# Tuning a nanobody against a Rieske iron-sulfur protein

The target, the ubiquinol-cytochrome c reductase iron-sulfur subunit from Streptomycetaceae (possibly just one domain): MAAPGSGDPVYLQQPEEGRYTALSGVCTHSGCTVNPPEDGRFVCPCHNSCFDAATGAVLQGPATKALARFGITRTGDQLHLGTETA

The starting nanobody: QVQLQESGGGLVQAGGSLRVSCAASGRTSSISTTAWFRQAPGKEREFLAAMLRNGLRVYGDSVRGRFTISRDYAKNSVDLQLDGLRPEDTAVYYCAADKGPGVVHLGGNADYWGQGTQVTVSS

Modelled complex:
């Protein structure tokens, strides 16, 4: 059974020690999957939109909307990934 | 290269429990995250839980409180304990692993996948 290409990627980032954020890897311009972060940025390979890896904010168009964020709740050594929050 | 092998699936009555295990072999020291997903026929693949190298456990919202991920050092495996099973939990359960520093992919684009183990819950 091959792994499906379905299921949008969600990147778990740690912008500060002990704090995690979850960002969609779906580019907000055309729906391509952004590359893994490099130098603090996600770069979409389709049209070179760039997003801040910590916040998902647009750094370079053509995308105009930030990457979607998912909720995270931490209880001790556990993280619970919730639904899209923005 | 890493090979993943799931085990522990089977048929269980509603309300019952199963433990599925993901044994890794090959160059396992490169694995940063081991995760469990499931997929029922006609449904999208669903993230269940992940175990990071530092011991942090991440759970998806749909299984909060019912499934527990753990590392079994004696078996060198990452296990998912499935409690309070319902017919809706019937699916193929897959193990996945990712390498690379500092970034966890939770959406299904993992570096390595197992073949899956069937869990069937009868009413």
């Amino acid at each position: 059974m091959a792994a499906p290409g379905s299921g949008d990627p969600v990147y778990l980032q740690q912008p500060e020690e002990g704090r995690y954020t979850a960002l969609s890897g779906v580019c907000t311009h055309s729906g391509c999957t952004v590359n893994p972060p490099e130098d603090g940025r996600f770069v979409c390979p389709c049209h070179n939109s760039c997003f801040d890896a910590a916040t998902g904010a647009v750094l370079q168009g053509p995308a105009t909307k930030a990457l979607a964020r998912f909720g995270i709740t931490r209880t001790g050594d556990q993280l619970h990934l919730g639904t899209e929050t923005a | 290269q890493v090979q993943l092998q799931e085990s522990g699936g089977g048929l269980v009555q509603a309300g019952g429990s199963l433990r599925v295990s993901c044994a890794a072999s090959g160059r396992t020291s490169s694995i940063s995250t081991t995760a469990w997903f499931r997929q029922a026929p006609g449904k999208e693949r669903e993230f269940l839980a992940a175990m990071l190298r530092n011991g942090l456990r991440v759970y998806g919202d749909s299984v909060r409180g019912r499934f527990t991920i753990s590392r079994d050092y004696a078996k060198n495996s990452v296990d998912l304990q499935l409690d309070g099973l319902r017919p809706e939990d019937t699916a193929v359960y897959y193990c996945a692993a990712d390498k690379g520093p500092g970034v966890v992919h939770l959406g299904g684009n993992a570096d390595y996948w197992g073949q899956g183990t069937q869990v069937t819950v009868s009413s």

The site includes the target's strand residues P9 to L12, F70, R74 and Q78 to L81, along with loop residues G5 to D8, Y20, P36 and D77. Numbering runs sequentially along each chain, not by an antibody scheme.

All structures and outcomes here are computed at the binding interface, not measured. Each mutant is compared with the reference, the best design so far.

## 1. Positions 56 and 57

The starting nanobody has no reliable pose, so its contacts are unknown. Would L to I at position 56 and R to S at position 57, both in CDR2, help or hurt predicted binding?

Help, and this becomes the reference. I56 rests against the target's D77 and L79, while S57 makes backbone hydrogen bonds to both. That resembles strand pairing, which could anchor the loop, though neither change is tested alone.

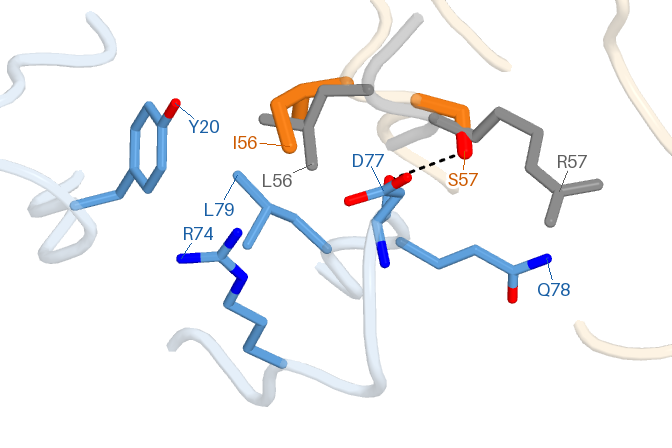
L to I at position 56 and R to S at position 57 near the target's D77 and L79, with old side chains gray, new ones orange and target residues blue. Throughout, dashed lines are the polar contacts of just the one model drawn; some don't hold up in repeat predictions, and the text doesn't count them.

## 2. Positions 56 and 102

Binder I56 contacts the target's D77 and L79, and G102 in CDR3 grazes its L12. What is the predicted effect of I to V at position 56 with G to A at position 102?

Negligible, so the reference stays. V56 keeps only L79, and A102 brushes the target's L12 and Q13. The L79 contact may be enough here.

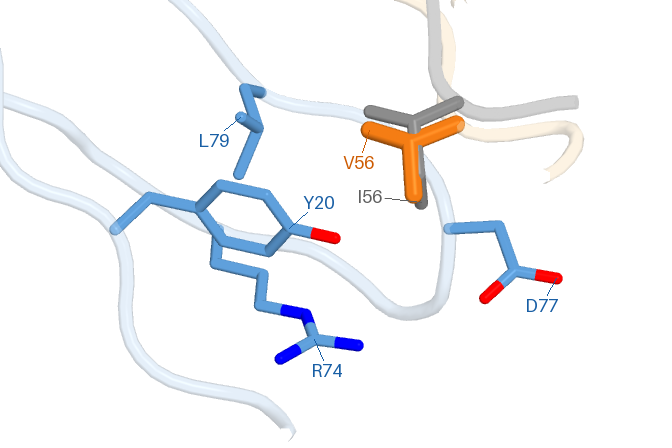
I to V at position 56, with the target's Y20, R74, D77 and L79.

## 3. Positions 55 and 108

Binder G55 and G108 skim the target's D77 and G7, respectively. With G to K at position 55 and G to H at position 108, is the nanobody expected to bind more or less avidly?

About equally, and neither change is kept. K55 still only skims D77, while H108 reaches the target's P9 and T33. CDR3 gains other contacts too, but L106 leaves the target's L81, and the exchange brings no net benefit.

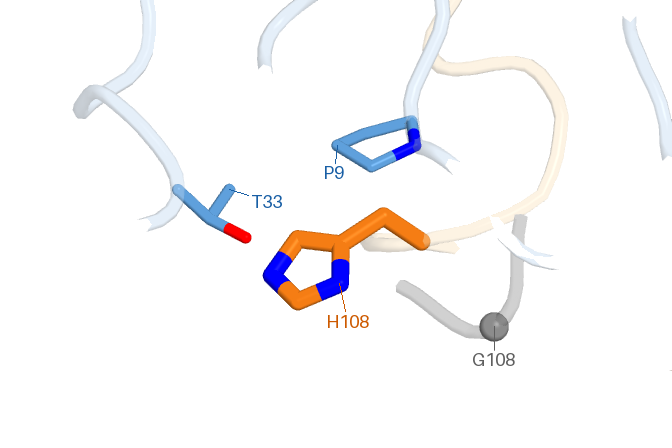
G to H at position 108 by the target's P9 and T33, with the old binder overlaid on the new pose.

## 4. Positions 58 and 107

Binder V58 sits against the target's L79 and L81, and G107 grazes its G7 and D8. Would V to I at position 58 and G to S at position 107 help or hurt the modelled interaction?

Hurt, and no dependable pose remains. Isoleucine might crowd the two leucines, but the serine could also be responsible.

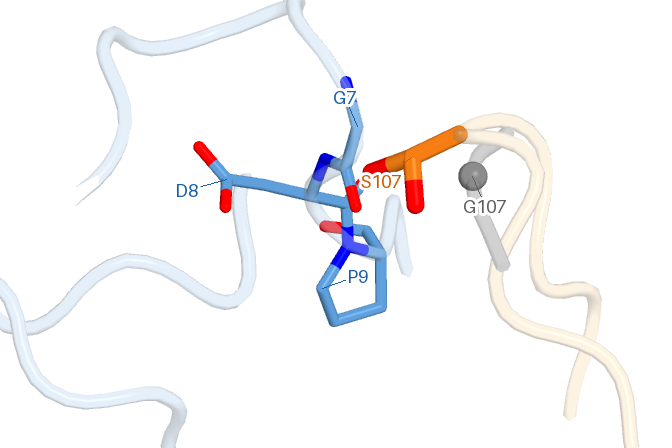
G to S at position 107, with the target's G7, D8 and P9.

## 5. Positions 102 and 107

Binder G102 lies lightly against the target's L12, as G107 does against its G7 and D8. What verdict describes the predicted effect of G to N at position 102 with G to R at position 107?

Improvement, and both carry forward. N102 contacts L12 and pairs with its backbone, while R107 only skims the target's S6 to D8. Binder V104 gains a backbone bond to the target's V10, and L106 reaches its F70. Replacing two flexible glycines may help CDR3 settle along this strand.

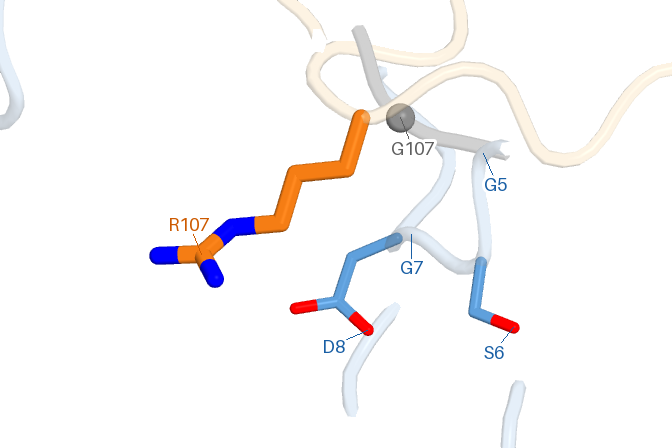
G to R at position 107 beside the target's G5 to D8, with the old binder overlaid on the new pose.

## 6. Positions 58 and 106

Binder V58 contacts the target's L79. L106 bonds to the backbone of its D8 and nestles against V10, F70 and L81. Does V to T at position 58 with L to I at position 106 make predicted binding tighter or weaker?

Much weaker, with no trustworthy pose. Threonine brings a hydroxyl to a greasy contact, and isoleucine branches closer to the backbone than leucine. Either could spoil the fit.

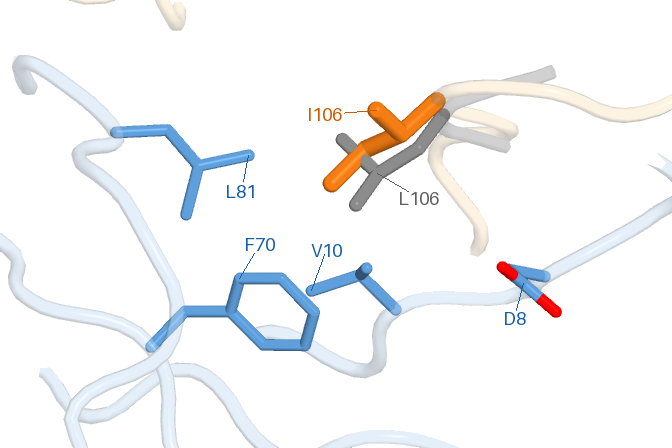
L to I at position 106, with the target's D8, V10, F70 and L81.

## 7. Positions 57 and 102

Binder S57 pairs with the backbone of the target's D77 and L79, and N102 with that of its L12. Would S to T at position 57 and N to G at position 102 help or hurt predicted binding?

Hurt badly, leaving the pose uncertain. Earlier references hold a pose with G102, which casts some suspicion on threonine's extra methyl group, though the changes are not separated.

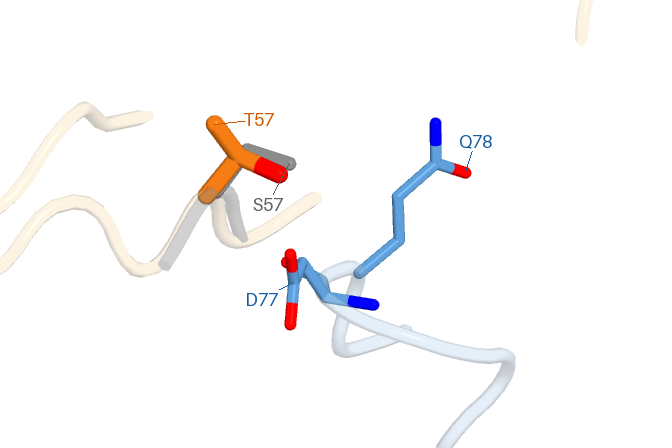
S to T at position 57 near the target's D77 and Q78, with the mutant overlaid on the earlier pose.

## 8. Positions 104 and 107

Binder V104 bonds to the backbone of the target's V10, and R107 brushes its S6 to D8. What is the computed consequence of V to P at position 104 with R to M at position 107?

Essentially none, so the reference stands. The pose shifts, with P104 against the target's L12 and M107 against its P9. The backbone bonds at binder positions 102 and 104 disappear, but F47 and V58 meet the target's L81. New hydrophobic contacts may offset the lost pairing.

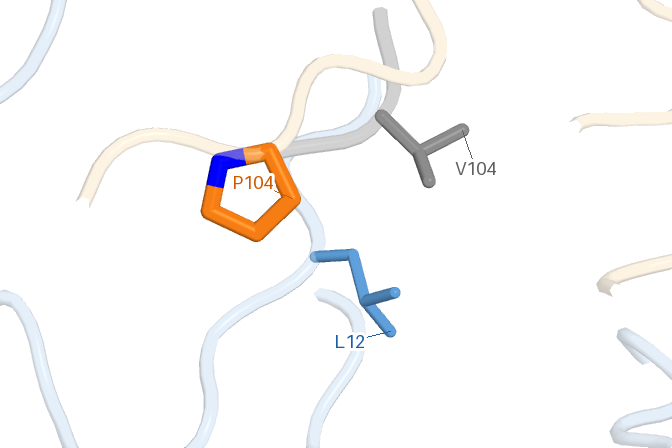
V to P at position 104 by the target's L12, with the old binder overlaid on the new pose.

## 9. Positions 55 and 107

Binder G55 grazes the target's D77, and R107 its S6 to D8. Is G to A at position 55 with R to P at position 107 expected to bind more or less avidly?

Far less avidly, with no convincing pose. Position 55 accepts lysine in mutant 3, so proline is the likelier cause: it restricts the backbone and has no amide hydrogen to donate.

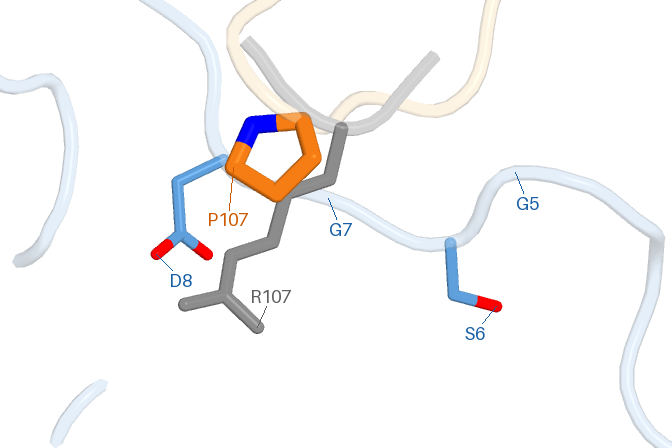
R to P at position 107 beside the target's G5 to D8, with the mutant overlaid on the earlier pose.

## 10. Positions 56 and 59

Binder I56 contacts the target's D77 and L79. Y59 lies against its Q78 and H80 and pairs with the backbone of L79 and L81. Would I to L at position 56 and Y to R at position 59 help or hurt the modelled interaction?

Hurt severely, and the nanobody cannot be placed reliably. Losing the flat aromatic ring may loosen the pairing, but L56 is also present in the starting design, which likewise lacks a pose.

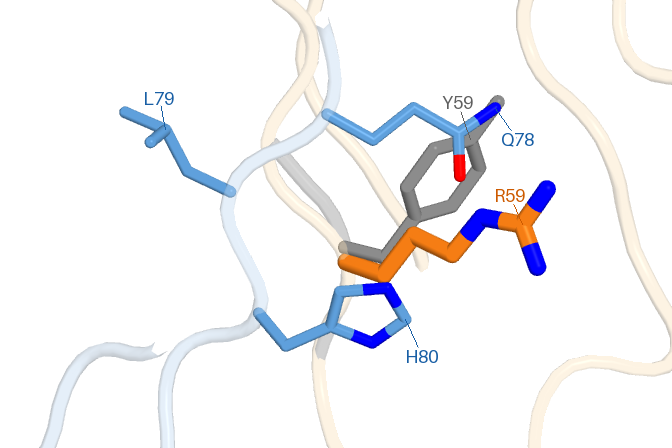
Y to R at position 59, with the target's Q78, L79 and H80.

## 11. Positions 100 and 105

Binder G100 has no consistent target contact, and H105 rests on the target's P9. What do G to E at position 100 and H to Y at position 105 do to predicted binding?

Improve it, giving a new reference. E100 reaches the target's P36, and Y105 covers its G7 and P9. Binder V58 takes over from N102 in packing against the target's L12, and R107 meets its D8. A broader ring plausibly suits the flat glycine and proline surface, though E100 may share the credit.

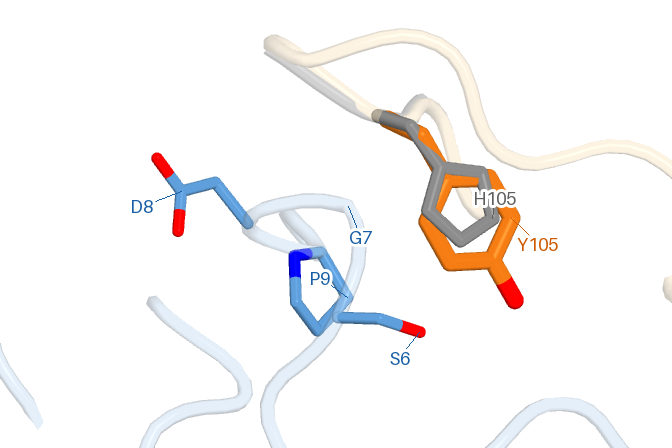
H to Y at position 105, with the target's S6 to P9.

## 12. Positions 104 and 109

Binder V104 pairs with the target's V10, and N109 skims its S6 and G7. With V to R at position 104 and N to H at position 109, is predicted binding stronger or weaker?

Far weaker. The pose shifts, R104 only grazes the target's V10 and Y11, and H109 finds no lasting contact. Binder E100, N102 and V103 also lose contacts, suggesting that the long, charged arginine unsettles the paired loop.

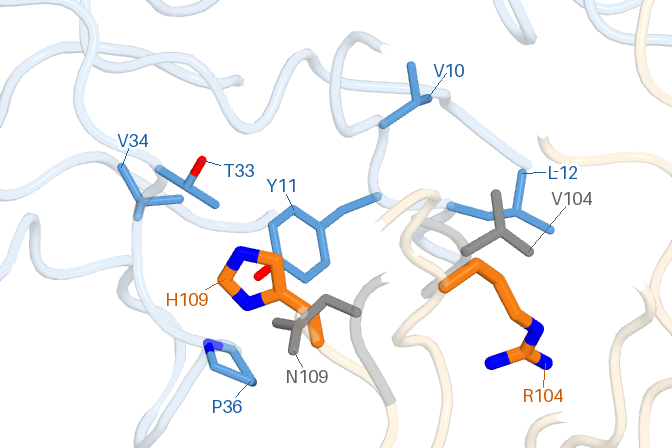
V to R at position 104 and N to H at position 109 with the target's V10 to L12, T33, V34 and P36, the old binder overlaid on the new pose.

## 13. Positions 104 and 106

Binder V104 pairs with the target's V10. L106 pairs with its G7 and D8 and leans on V10 and F70. Would V to M at position 104 and L to H at position 106 help or hurt computed binding?

Hurt a great deal. In a shifted pose, M104 merely brushes the target's V10 and Y11, and H106 is left with a hydrogen bond to the G7 backbone. Methionine lacks valine's strand-favoring branch, and polar histidine probably suits the hydrophobic patch poorly.

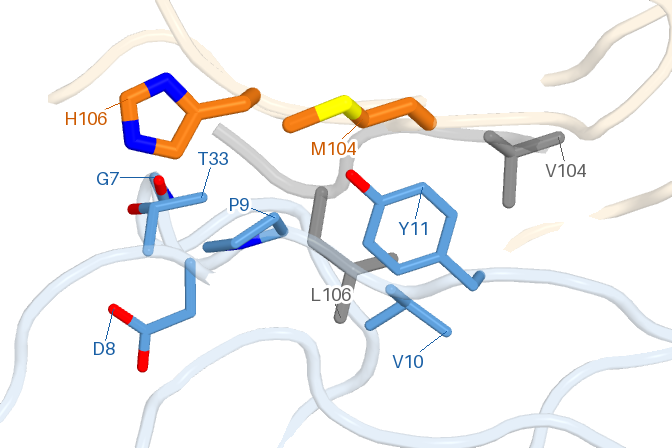
L to H at position 106 and V to M at position 104 with the target's G7 to Y11 and T33, the old binder overlaid on the new pose.

## 14. Positions 56 and 104

Binder I56 touches the target's D77 and L79, and V104 pairs with its V10. What is the predicted consequence of I to Y at position 56 with V to R at position 104?

A steep decline. Y56 adds contacts with the target's Y20 and R74, including a hydrogen bond to R74. But the pose shifts, and R104 trades its backbone bond for contact with the target's Y11. As in mutant 12, arginine may be the problem, masking whatever tyrosine offers.

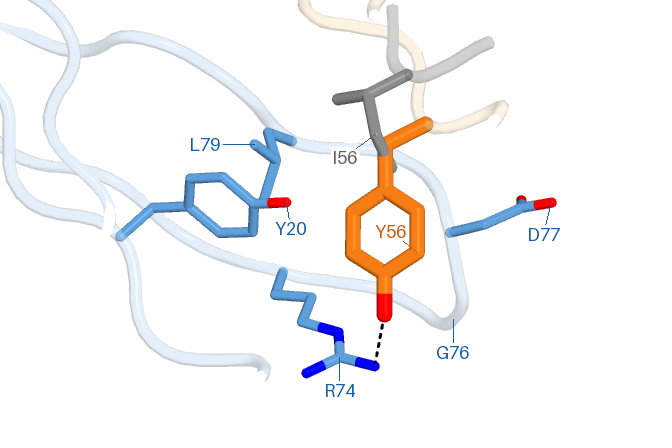
I to Y at position 56, with the target's Y20, R74, G76, D77 and L79.

## 15. Positions 98 and 109

Binder D98 makes no regular target contact, and N109 grazes the target's S6 and G7. Is D to L at position 98 with N to Y at position 109 expected to bind more or less avidly?

More avidly, and this becomes the reference. L98 stays off the interface and Y109 only skims G7, so the contacts do not explain the gain.

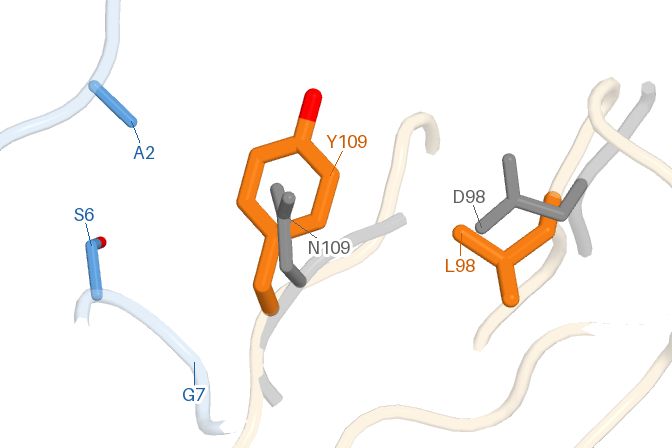
N to Y at position 109 and D to L at position 98, with the target's A2, S6 and G7.

## 16. Positions 102 and 104

Binder N102 and V104 pair with the target's L12 and V10, respectively. Would N to G at position 102 and V to I at position 104 help or hurt predicted binding?

Hurt. Both backbone bonds survive, but binder V58 loses the target's L12. Extra flexibility at position 102 or extra bulk at 104 might disturb the packing there.

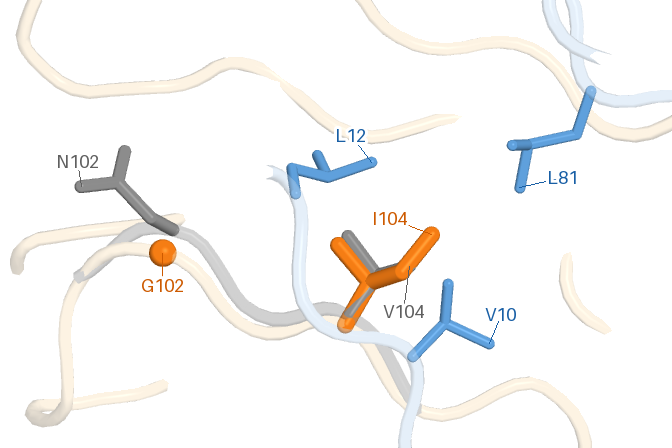
V to I at position 104 and N to G at position 102, with the target's V10, L12 and L81.

## 17. Positions 105 and 107

Binder Y105 covers the target's G7 and P9. R107 now lies along its G7 and D8, with a backbone bond to G7 and a salt bridge to D8. What is the modelled effect of Y to N at position 105 with R to Y at position 107?

A sharp decline. N105 only brushes the target's P9 and V10. Y107 still touches G7 and D8 but makes neither bond, and binder L106 loses its backbone pairing too. The ring at 105 and the charge at 107 may together hold this stretch down.

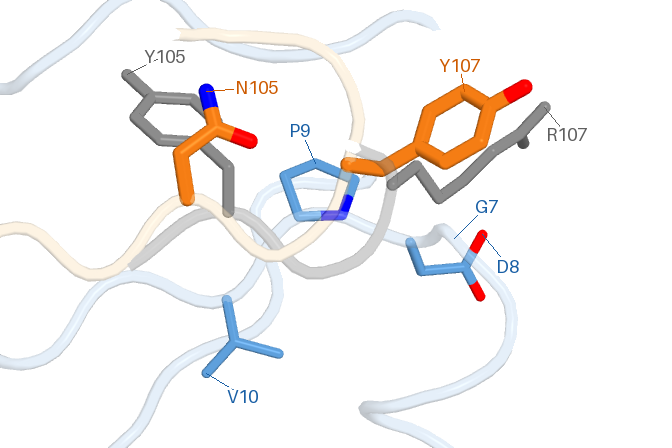
R to Y at position 107 and Y to N at position 105 with the target's G7 to V10, the old binder overlaid on the new pose.

## 18. Positions 56 and 106

Binder I56 contacts the target's D77 and L79, while L106 pairs with its G7 and D8 and rests on V10 and F70. Does I to V at position 56 with L to G at position 106 make predicted binding tighter or weaker?

Much weaker. V56 keeps only L79, and G106 just skims the target's P9 and V10. Valine is tolerated in mutant 2, so the missing leucine anchor is the likelier cause.

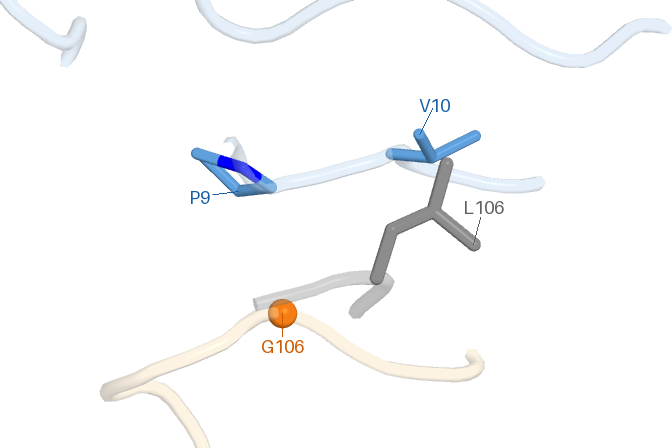
L to G at position 106 by the target's P9 and V10, with the old binder overlaid on the new pose.

## 19. Positions 100 and 105

Binder E100 touches the target's P36, and Y105 its G7 and P9. Would E to F at position 100 and Y to V at position 105 help or hurt the computed interaction?

Hurt badly. F100 keeps the P36 contact, but V105 only grazes the target's V10. Together with mutant 17, this suggests that small side chains cannot replace the ring.

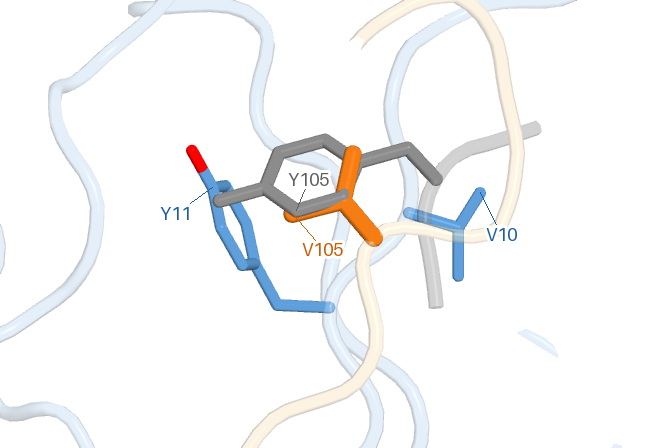
Y to V at position 105 by the target's V10 and Y11, with the old binder overlaid on the new pose.

## What this target wants

The best design is mutant 15: QVQLQESGGGLVQAGGSLRVSCAASGRTSSISTTAWFRQAPGKEREFLAAMLRNGISVYGDSVRGRFTISRDYAKNSVDLQLDGLRPEDTAVYYCAALKEPNVVYLRGYADYWGQGTQVTVSS

It carries I56, S57, L98, E100, N102, Y105, R107 and Y109 from mutants 1, 5, 11 and 15. It is predicted to bind far better than the start, with moderate confidence in the interface.

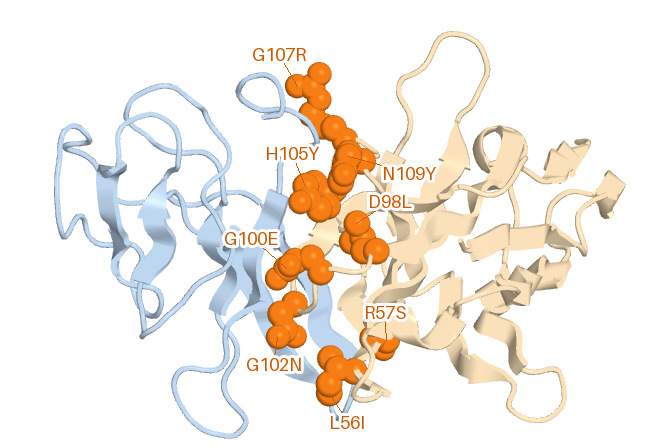
The final complex, with the target pale blue, the binder pale orange and side chains that differ from the start as orange spheres.

The predictions favor a binder that pairs backbone to backbone with two stretches of the target. Along the target's D77 to L81, CDR2 supplies the pairing through S57 and Y59. The favored side chains are a branched hydrophobe at 56, a small serine at 57, valine at 58 against the target's L12 and L79, and an aromatic ring at 59.

Along the target's G7 to L12, CDR3 pairs through N102, V104, L106 and R107, with V103 against the target's P9 and Y11. Here the predictions favor compact valine at 104, a ring at 105 over the target's P9, leucine at 106 against its V10 and F70, and arginine at 107 facing its D8. Binder E100 adds a contact with the target's P36, while the roles of L98 and Y109 remain unexplained.

Because changes come in pairs, individual preferences are inferences. Still, the predictions argue against long side chains at 104, small ones at 105, replacing L106, and proline at 107. Even conservative swaps at 57 and 58 deserve caution, and extra side-chain contacts are no guarantee of better predicted binding when the backbone pairing slips.